# Nanobody swaps against YvdT

The target is the putative HTH-type transcriptional regulator YvdT from Bacillota.

Target sequence: MKAESGYNRTENKKRERTYQAKTDRGEATRQKLLLAAEEVFGEKGFHGASIVEITLKAGVAQGTFYLYFPSKETIFEELVRELNHDLRREISVGVSGAKNRQEAEERGFQIFFAFIKEHRNLYRIVQEIQFVDEELYKWYYSKFAEGYIEGLEKAMAAGEYRYLDPETVAYAMIGVAEFLGMRWVLWQKEDIPPKALSAALELIMGGVLPRQ

Starting nanobody, numbered sequentially rather than by an antibody scheme: QVQLVESGGGSVQAGGSLRLSCAASGQTSSLIALGWFRQAPGKEREGVAALNLDIGKTYYADSVKGRFTVSLDNAKNTVYLQMNSLKPEDTALYYCAALAVDEDSDDEDGLKLYWGQGTQVTVSA

Backbone model:
Amino acid sequence: MKAESGYNRTENKKRERTYQAKTDRGEATRQKLLLAAEEVFGEKGFHGASIVEITLKAGVAQGTFYLYFPSKETIFEELVRELNHDLRREISVGVSGAKNRQEAEERGFQIFFAFIKEHRNLYRIVQEIQFVDEELYKWYYSKFAEGYIEGLEKAMAAGEYRYLDPETVAYAMIGVAEFLGMRWVLWQKEDIPPKALSAALELIMGGVLPRQ
Amino acid sequence: QVQLVESGGGSVQAGGSLRLSCAASGQTSSLIALGWFRQAPGKEREGVAALNLDIGKTYYADSVKGRFTVSLDNAKNTVYLQMNSLKPEDTALYYCAALAVDEDSDDEDGLKLYWGQGTQVTVSA
Repeated sequence: MKAESGYNRTENKKRERTYQAKTDRGEATRQKLLLAAEEVFGEKGFHGASIVEITLKAGVAQGTFYLYFPSKETIFEELVRELNHDLRREISVGVSGAKNRQEAEERGFQIFFAFIKEHRNLYRIVQEIQFVDEELYKWYYSKFAEGYIEGLEKAMAAGEYRYLDPETVAYAMIGVAEFLGMRWVLWQKEDIPPKALSAALELIMGGVLPRQ
Repeated sequence: QVQLVESGGGSVQAGGSLRLSCAASGQTSSLIALGWFRQAPGKEREGVAALNLDIGKTYYADSVKGRFTVSLDNAKNTVYLQMNSLKPEDTALYYCAALAVDEDSDDEDGLKLYWGQGTQVTVSA
């Protein structure tokens, strides 16, 4: 549903101007506002950002902003939801070719760290969610946990992992990924060191793989 | 082109109600969004409520949530703002605005924002 349409409306601009043009143009404007908001929130934080600055950066009138988003809080929520969807989709796509669950875990972590390195403004926004909108904060992590729990249950049912409470394991793994991303990618502005990734994967696998 | 004509403003005591109307005419098939804005004396114009037809969502400013309702009569191309539990702070000149595709626009993005002339709402204590 996403992306492929937002910025890719330049294809075939001819014969469909009365119907598709209205929808395409409206979505393009919405995406310009979201992109501008990401930049402004990333640079100034939620509280330091202003609608005036967002609209100036997006190249649209302030009135247009309010026809798409009633407030700074609303565009922040929409931005968070789209970023959550994009990250989950990248992880889902990137692990789909994995030969086993262990490989899926490694790929998932690598994709997550690469994503936040490439999108530092995005991840600064994530750090603020809990102070802006508590329900959105809970939703953000619950969506990741849902997919993770499903995968863990399958791995446990197949005997690839030993049984541990799947919800607890999912949130523990999210916590590991979150803090390692923060420690290395956000604070140091570097890739996660190979030895740090290795240690994290060994810790996780030692906990979830079947015992003798 | 799109033309917008507001009506329904007036004076009311705090706690009262008013219903504003905004009749759209012209190339109304090109409308993407319709909304209400207001400007109080000495303040900047602010968004009050919007109906975005393209994404199918309705929005309200926090200051009016639960008290104001925006709706659209498609047959009449008229957007309404039902304002209940009015407060002196709601006193302002209320504007209707529309965002539309403008095929004859010299503008490269092809969208144009149209404004009505405004209707005064005065709420006395």

All structures and binding effects described here are predicted by computer, not measured at the bench.

## Step 1: I32V/Y59N

The binder's Ile32, in CDR1, rests against target Lys22. Its Tyr59, in CDR2, contacts target Tyr68 and Pro70 and hydrogen-bonds to the Tyr68 backbone. The pair ranks lower than the starting design, which remains the incumbent. No reliable complex emerges, and either smaller side chain could be responsible.

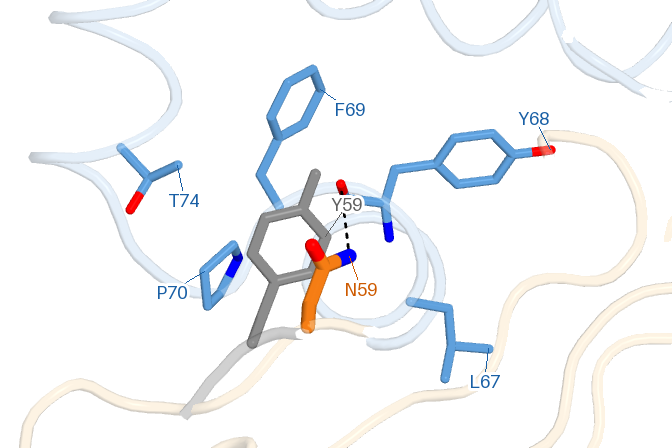
Y59N near target Leu67, Tyr68 and Pro70, with the old side chain gray, the new one orange and target residues blue. Here and below, any dashes link polar atoms that lie close in one sampled model; the discussion ignores those that don't recur across predictions.

## Step 2: Y59N

Here only the binder's Tyr59 changes, replacing the ring beside target Tyr68 and Pro70. The swap is predicted to be neutral and is not kept. Asn59 preserves the hydrogen bond and the Pro70 contact, so the ring seems dispensable. That points to I32V, alone or in combination, as the trouble in step 1.

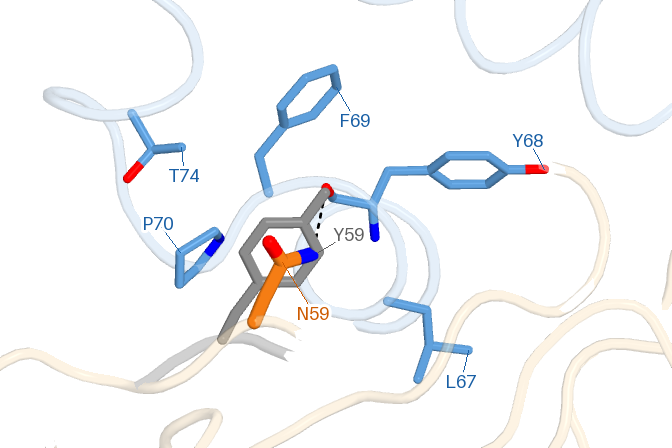
Y59N beside target Tyr68, Phe69 and Pro70.

## Step 3: A33T

Ala33 in CDR1 sets its methyl group against target Leu67. Threonine ranks far lower and is dropped. The model finds no convincing pose, perhaps because a branched, polar side chain fits poorly in a tight hydrophobic spot.

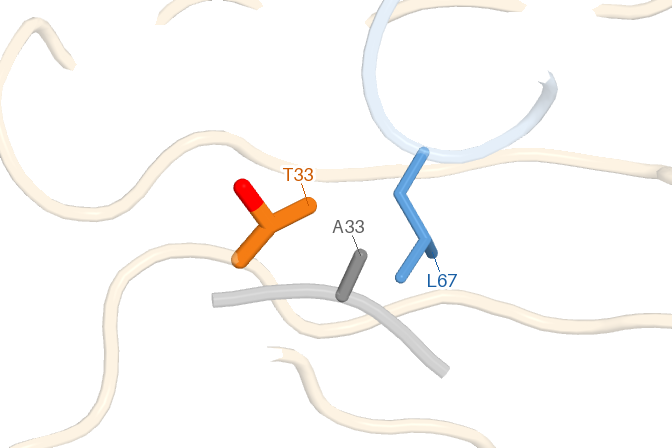
A33T next to target Leu67.

## Step 4: S30R/L34Y

In CDR1, Ser30 only grazes target Lys22, and Leu34 grazes target Leu67. The variant ranks about level, so the incumbent stays. Arg30 finds no lasting partner and Tyr34 remains peripheral, although binder Leu99 gains contact with Leu67. Both swaps probably lie too far out to matter much.

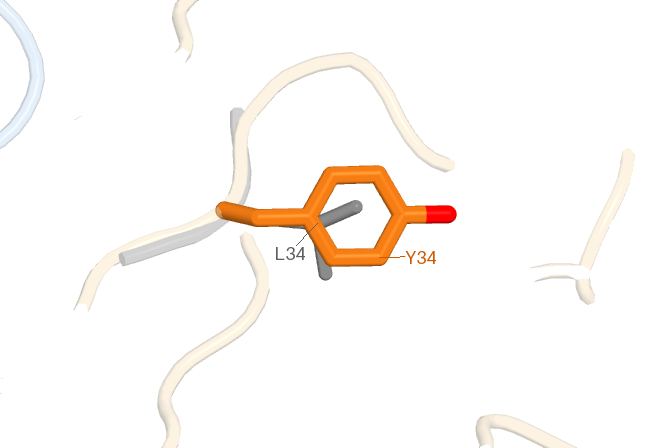
L34Y with the old binder overlaid on the new pose and no target residue near enough to draw.

## Step 5: L111F/L113S

In CDR3, Leu111 lies against target Arg25 and Leu113 against target Gly63. Swapping both is predicted to be strongly deleterious, and the leucines stay. No dependable pose results. Phenylalanine may crowd Arg25, or serine may leave Gly63 uncovered.

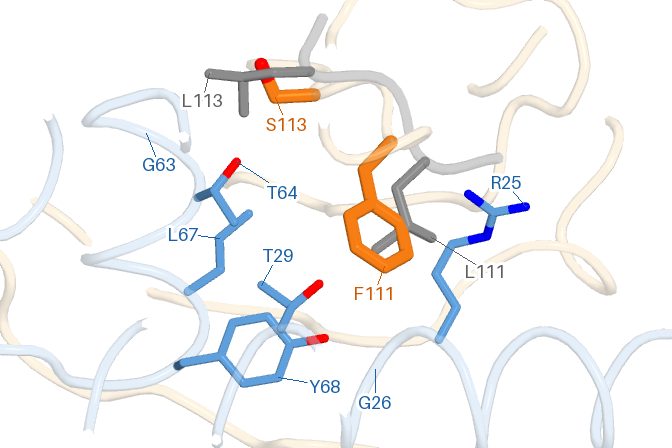
L111F/L113S near target Arg25, Gly63 and Leu67.

## Step 6: L31I/D109G

Leu31 in CDR1 hydrogen-bonds through its backbone to target Lys22, while Asp109 in CDR3 brushes target Arg25 and Lys32. This pair ranks higher and becomes the incumbent. Ile31 has no persistent contact here and Gly109 is as marginal as the aspartate, so contacts do not explain the gain. A change in loop shape is possible.

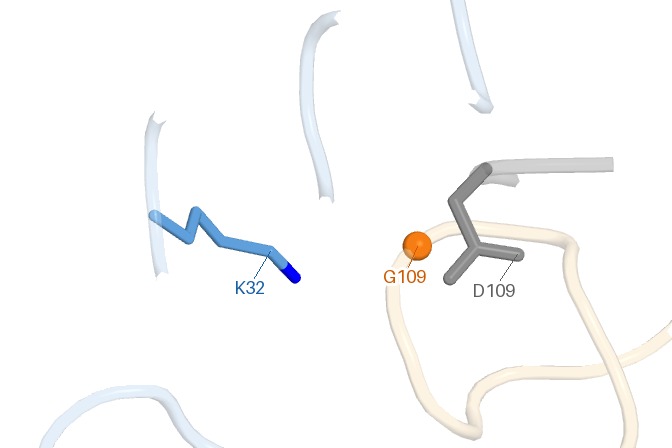
D109G near target Lys32.

## Step 7: D54V/E103Y

Asp54 in CDR2 touches target Ala21 and Thr23 and hydrogen-bonds with Lys22 and Thr23. Glu103 in CDR3 forms a salt bridge with target Arg25. The combination is predicted to be deleterious and is set aside. Val54 meets target Gly26, while Tyr103 only skims Thr18, Ala21 and Arg25. Either the lost hydrogen bonds or the lost charge pair could account for the drop.

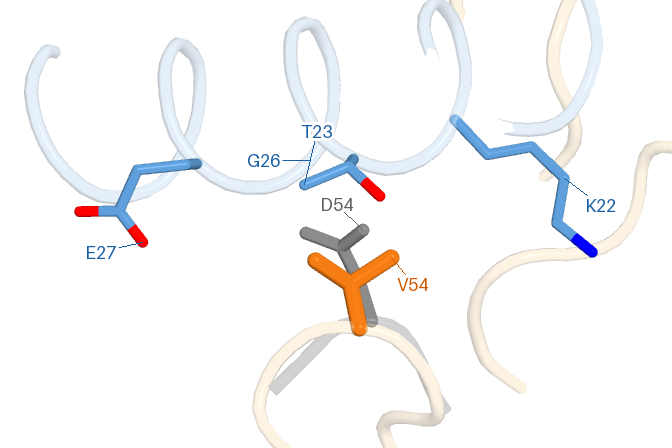
D54V near target Lys22, Thr23 and Gly26, with the old binder overlaid on the new pose.

## Step 8: I32E/N52I

In this incumbent, binder Ile32 lightly touches target Thr23, Gly26 and Tyr68, and Asn52 in CDR2 hydrogen-bonds to the target's Leu67 backbone. The variant ranks much lower and is discarded. Its placement is uncertain. Isoleucine cannot make the asparagine's bond, and glutamate may bury a charge, so both are suspects.

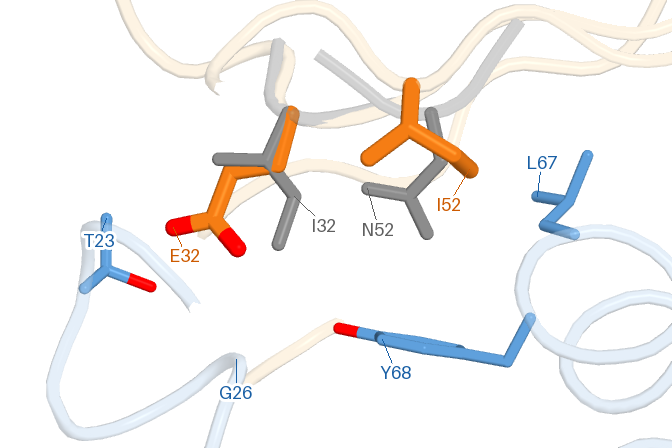
I32E/N52I overlaid on the earlier pose, near target Thr23, Gly26, Leu67 and Tyr68.

## Step 9: E108L/G110A

In CDR3, Glu108 contacts target Val60 and Thr64 and hydrogen-bonds to Thr64 and the Ala61 backbone. Gly110 just reaches target Arg25. The predicted effect is strongly deleterious, leaving the incumbent in place. There is no trustworthy pose to inspect, but leucine gives up polar bonds and alanine may restrict a turn that needs glycine.

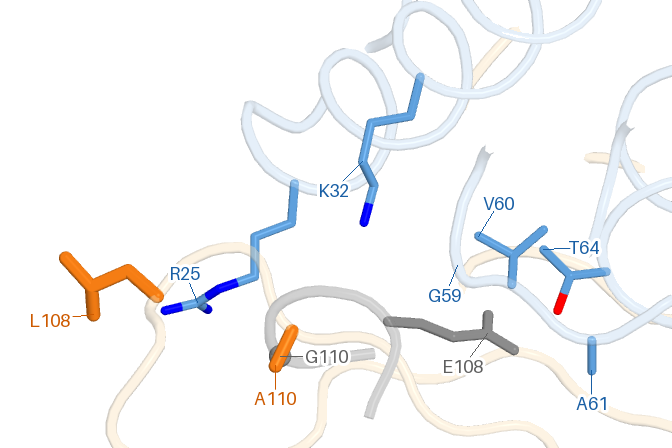
E108L/G110A overlaid on the earlier pose, near target Arg25, Val60, Ala61 and Thr64.

## Step 10: D54V/E108Y

Binder Asp54 bonds with target Lys22 and Thr23, and binder Glu108 with target Ala61 and Thr64. Replacing both is predicted to be neutral, and neither swap is kept. Val54 meets Thr23 and Gly26, Tyr108 lies along target Gly59 to Ala61, and binder Ile55 gains target Arg30 and Tyr68. New packing may offset the lost hydrogen bonds.

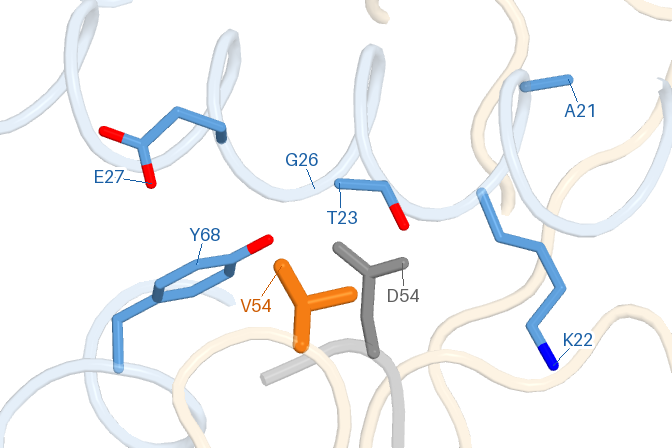
D54V near target Thr23, Gly26 and Glu27.

## Step 11: D54W/G110E

The swaps replace binder Asp54, beside target Lys22 and Thr23, and binder Gly110, at the edge of target Arg25. The result ranks far lower and is not adopted. Trp54 reaches target Tyr19, Thr23, Gly26 and Tyr68, but Glu110 has no stable partner. Binder Asn52 and Tyr59 lose their hydrogen bonds to the target backbone. The bulky ring may displace CDR2, although this is also the second large drop involving Gly110.

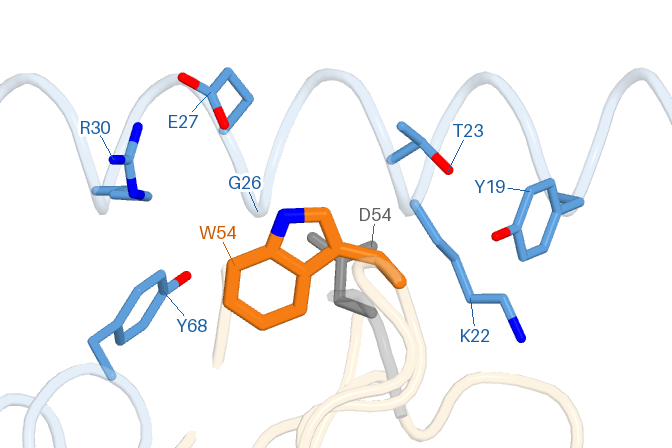
D54W among target Tyr19, Thr23, Gly26 and Tyr68.

## Step 12: D54V

Binder Asp54, with its bonds to target Lys22 and Thr23, now changes alone. Valine is predicted to be beneficial, giving a new incumbent. It sits against Thr23 and Gly26, while binder Glu108 loses its packing with target Thr64. A compact hydrophobic group probably suits the helix surface at Gly26 better than a charge that must shed water. By inference, E103Y caused the drop in step 7 and E108Y cancelled the gain in step 10.

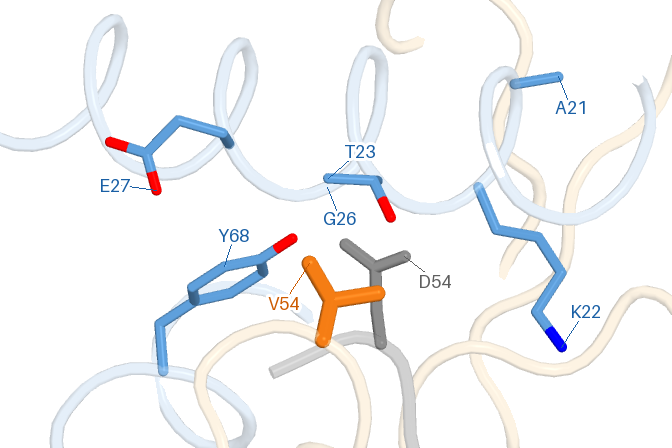
D54V beside target Lys22, Thr23 and Gly26.

## Step 13: L99K

Leu99 in CDR3 nestles against target Thr64 and Tyr68. Lysine ranks far below the incumbent and is rejected. No credible complex forms in the model, plausibly because a charge enters a site shaped for leucine.

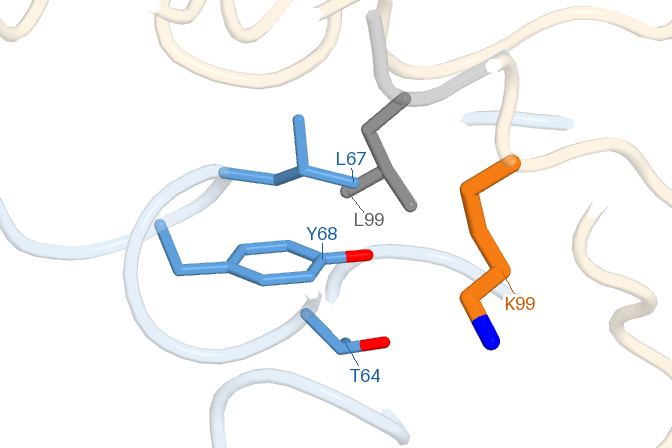
L99K near target Thr64, Leu67 and Tyr68.

## Step 14: I32W/V101Q

Binder Ile32 contacts target Lys22, and Val101 in CDR3 contacts both Lys22 and Arg25. Together the swaps are predicted to be strongly deleterious, so neither is retained. The pose is unresolved. Tryptophan may be too large, or glutamine too polar for the hydrocarbon stems of these target side chains.

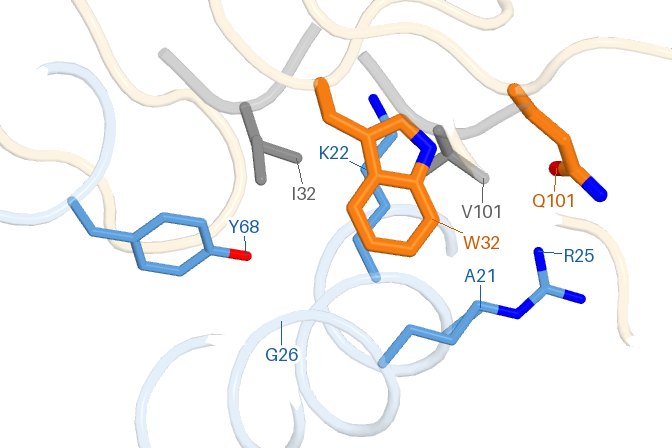
I32W/V101Q near target Lys22, Arg25 and Gly26.

## Step 15: I31L/L99V

Binder Ile31 now has a backbone hydrogen bond to target Lys22, and binder Leu99 touches target Thr64 and Tyr68. This variant ranks much lower, and the incumbent holds. Leu31 keeps the bond, while Val99 contacts Thr64 and Leu67 but misses Tyr68. Valine may be too short, though undoing part of step 6 could also contribute.

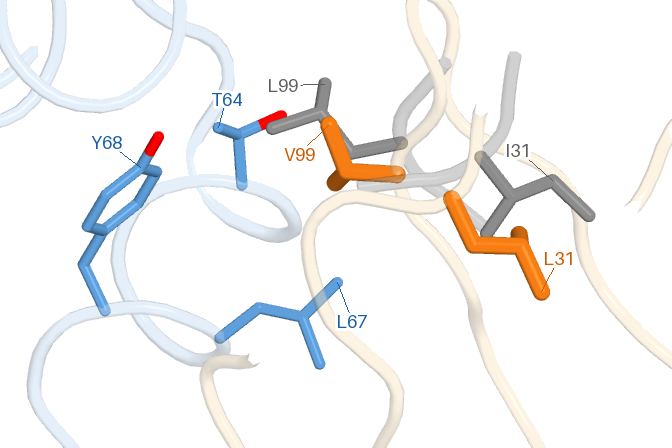
L99V, from the I31L/L99V pair, near target Thr64, Leu67 and Tyr68.

## Step 16: Y59L/G109Q

Binder Tyr59 touches target Leu67, Tyr68 and Pro70 and bonds to the Tyr68 backbone. Binder Gly109 makes only glancing contact with target Arg25 and Lys32. The pair is predicted to be beneficial and takes over as incumbent.

Leu59 still covers Tyr68 and Pro70, without the hydrogen bond. Gln109 meets target Ala28 and makes a backbone hydrogen bond to Arg25, as binder Gly110 loses its own. Binder Asp107 and Glu108 gain salt bridges to Lys32, and binder Leu113 reaches target Ala61. A better-seated CDR3 may explain the gain, but neither swap is tested alone.

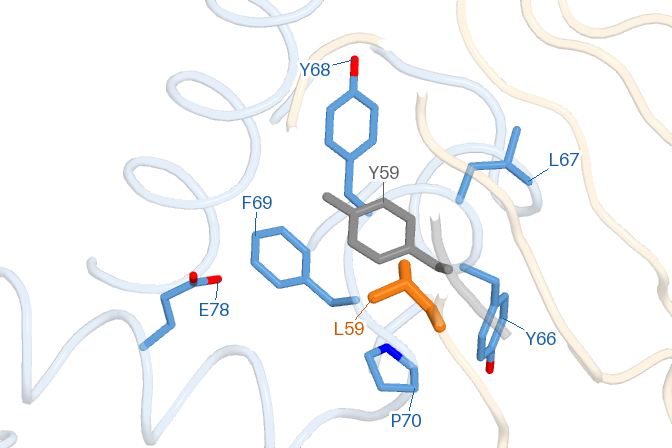
Y59L beside target Leu67, Tyr68 and Pro70.

## Step 17: S30Y/L59Y

Binder Ser30 is at the fringe of target Lys22, and binder Leu59 lies against target Tyr68 and Pro70. The double swap ranks lower and is not carried forward. Tyr30 reaches target Thr18, Tyr59 regains Leu67 and its hydrogen bond, and binder Ile55 adds target Arg30 and Tyr68. These added contacts do not explain the decline, and either tyrosine could be at fault.

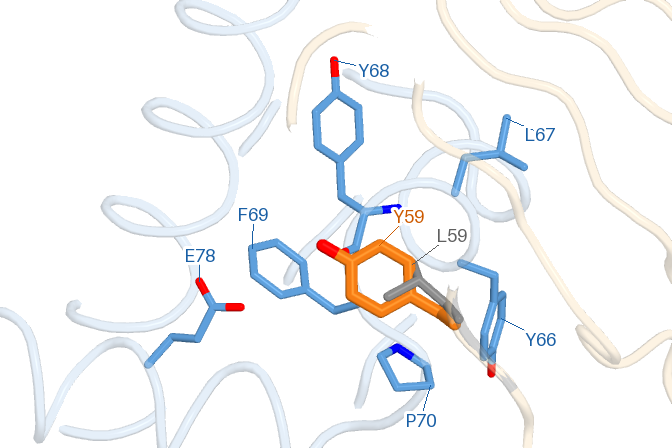
L59Y near target Leu67, Tyr68 and Pro70.

## The final design

The best design comes from step 16 and differs from the start by L31I/D54V/Y59L/D109Q. It ranks far higher than the starting nanobody, and its interface is predicted with confidence.

Final sequence: QVQLVESGGGSVQAGGSLRLSCAASGQTSSIIALGWFRQAPGKEREGVAALNLVIGKTLYADSVKGRFTVSLDNAKNTVYLQMNSLKPEDTALYYCAALAVDEDSDDEQGLKLYWGQGTQVTVSA

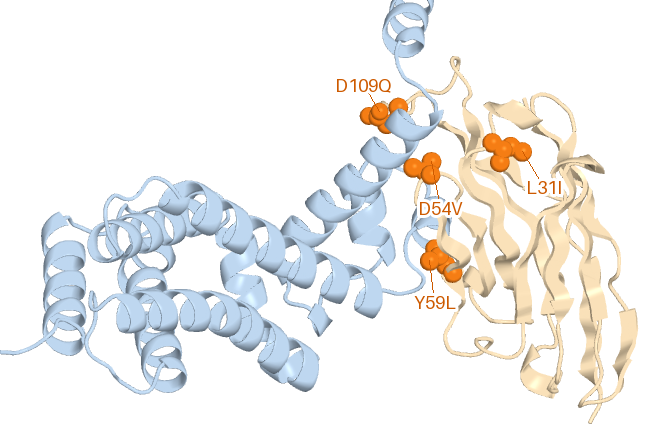
The final complex, with the target pale blue, the binder pale orange and side chains that differ from the start as orange spheres.

## What this target wants

The predictions favor a close hydrophobic fit around target Gly63 to Tyr68, supplied by binder Ala33, framework Phe37, Ala50, Leu99 and Leu113. Binder Asn52 adds a hydrogen bond to the Leu67 backbone. Position 59, beside target Pro70, is more permissive: asparagine is tolerated, and the best design has leucine.

Along target Lys22 to Glu27, they favor aliphatic side chains at binder Ile32, Val54, Val101 and Leu111, with backbone hydrogen bonds from Ser29 and Ile31. Valine at 54 is the only gain isolated to a single swap. In CDR3, acidic residues suit the target's positive charges: Glu103 pairs with Arg17 and Arg25, and Asp107 and Glu108 with Lys32, beside Gln109 at Arg25 and Ala28.

The clearest things to avoid are threonine at binder position 33 and lysine at 99. Removing the Glu103 salt bridge also appears costly. Every variant altering Ile32 or Gly110 ranks lower, though always with a second swap present. Extra contacts, especially from added aromatic rings, do not by themselves predict tighter binding.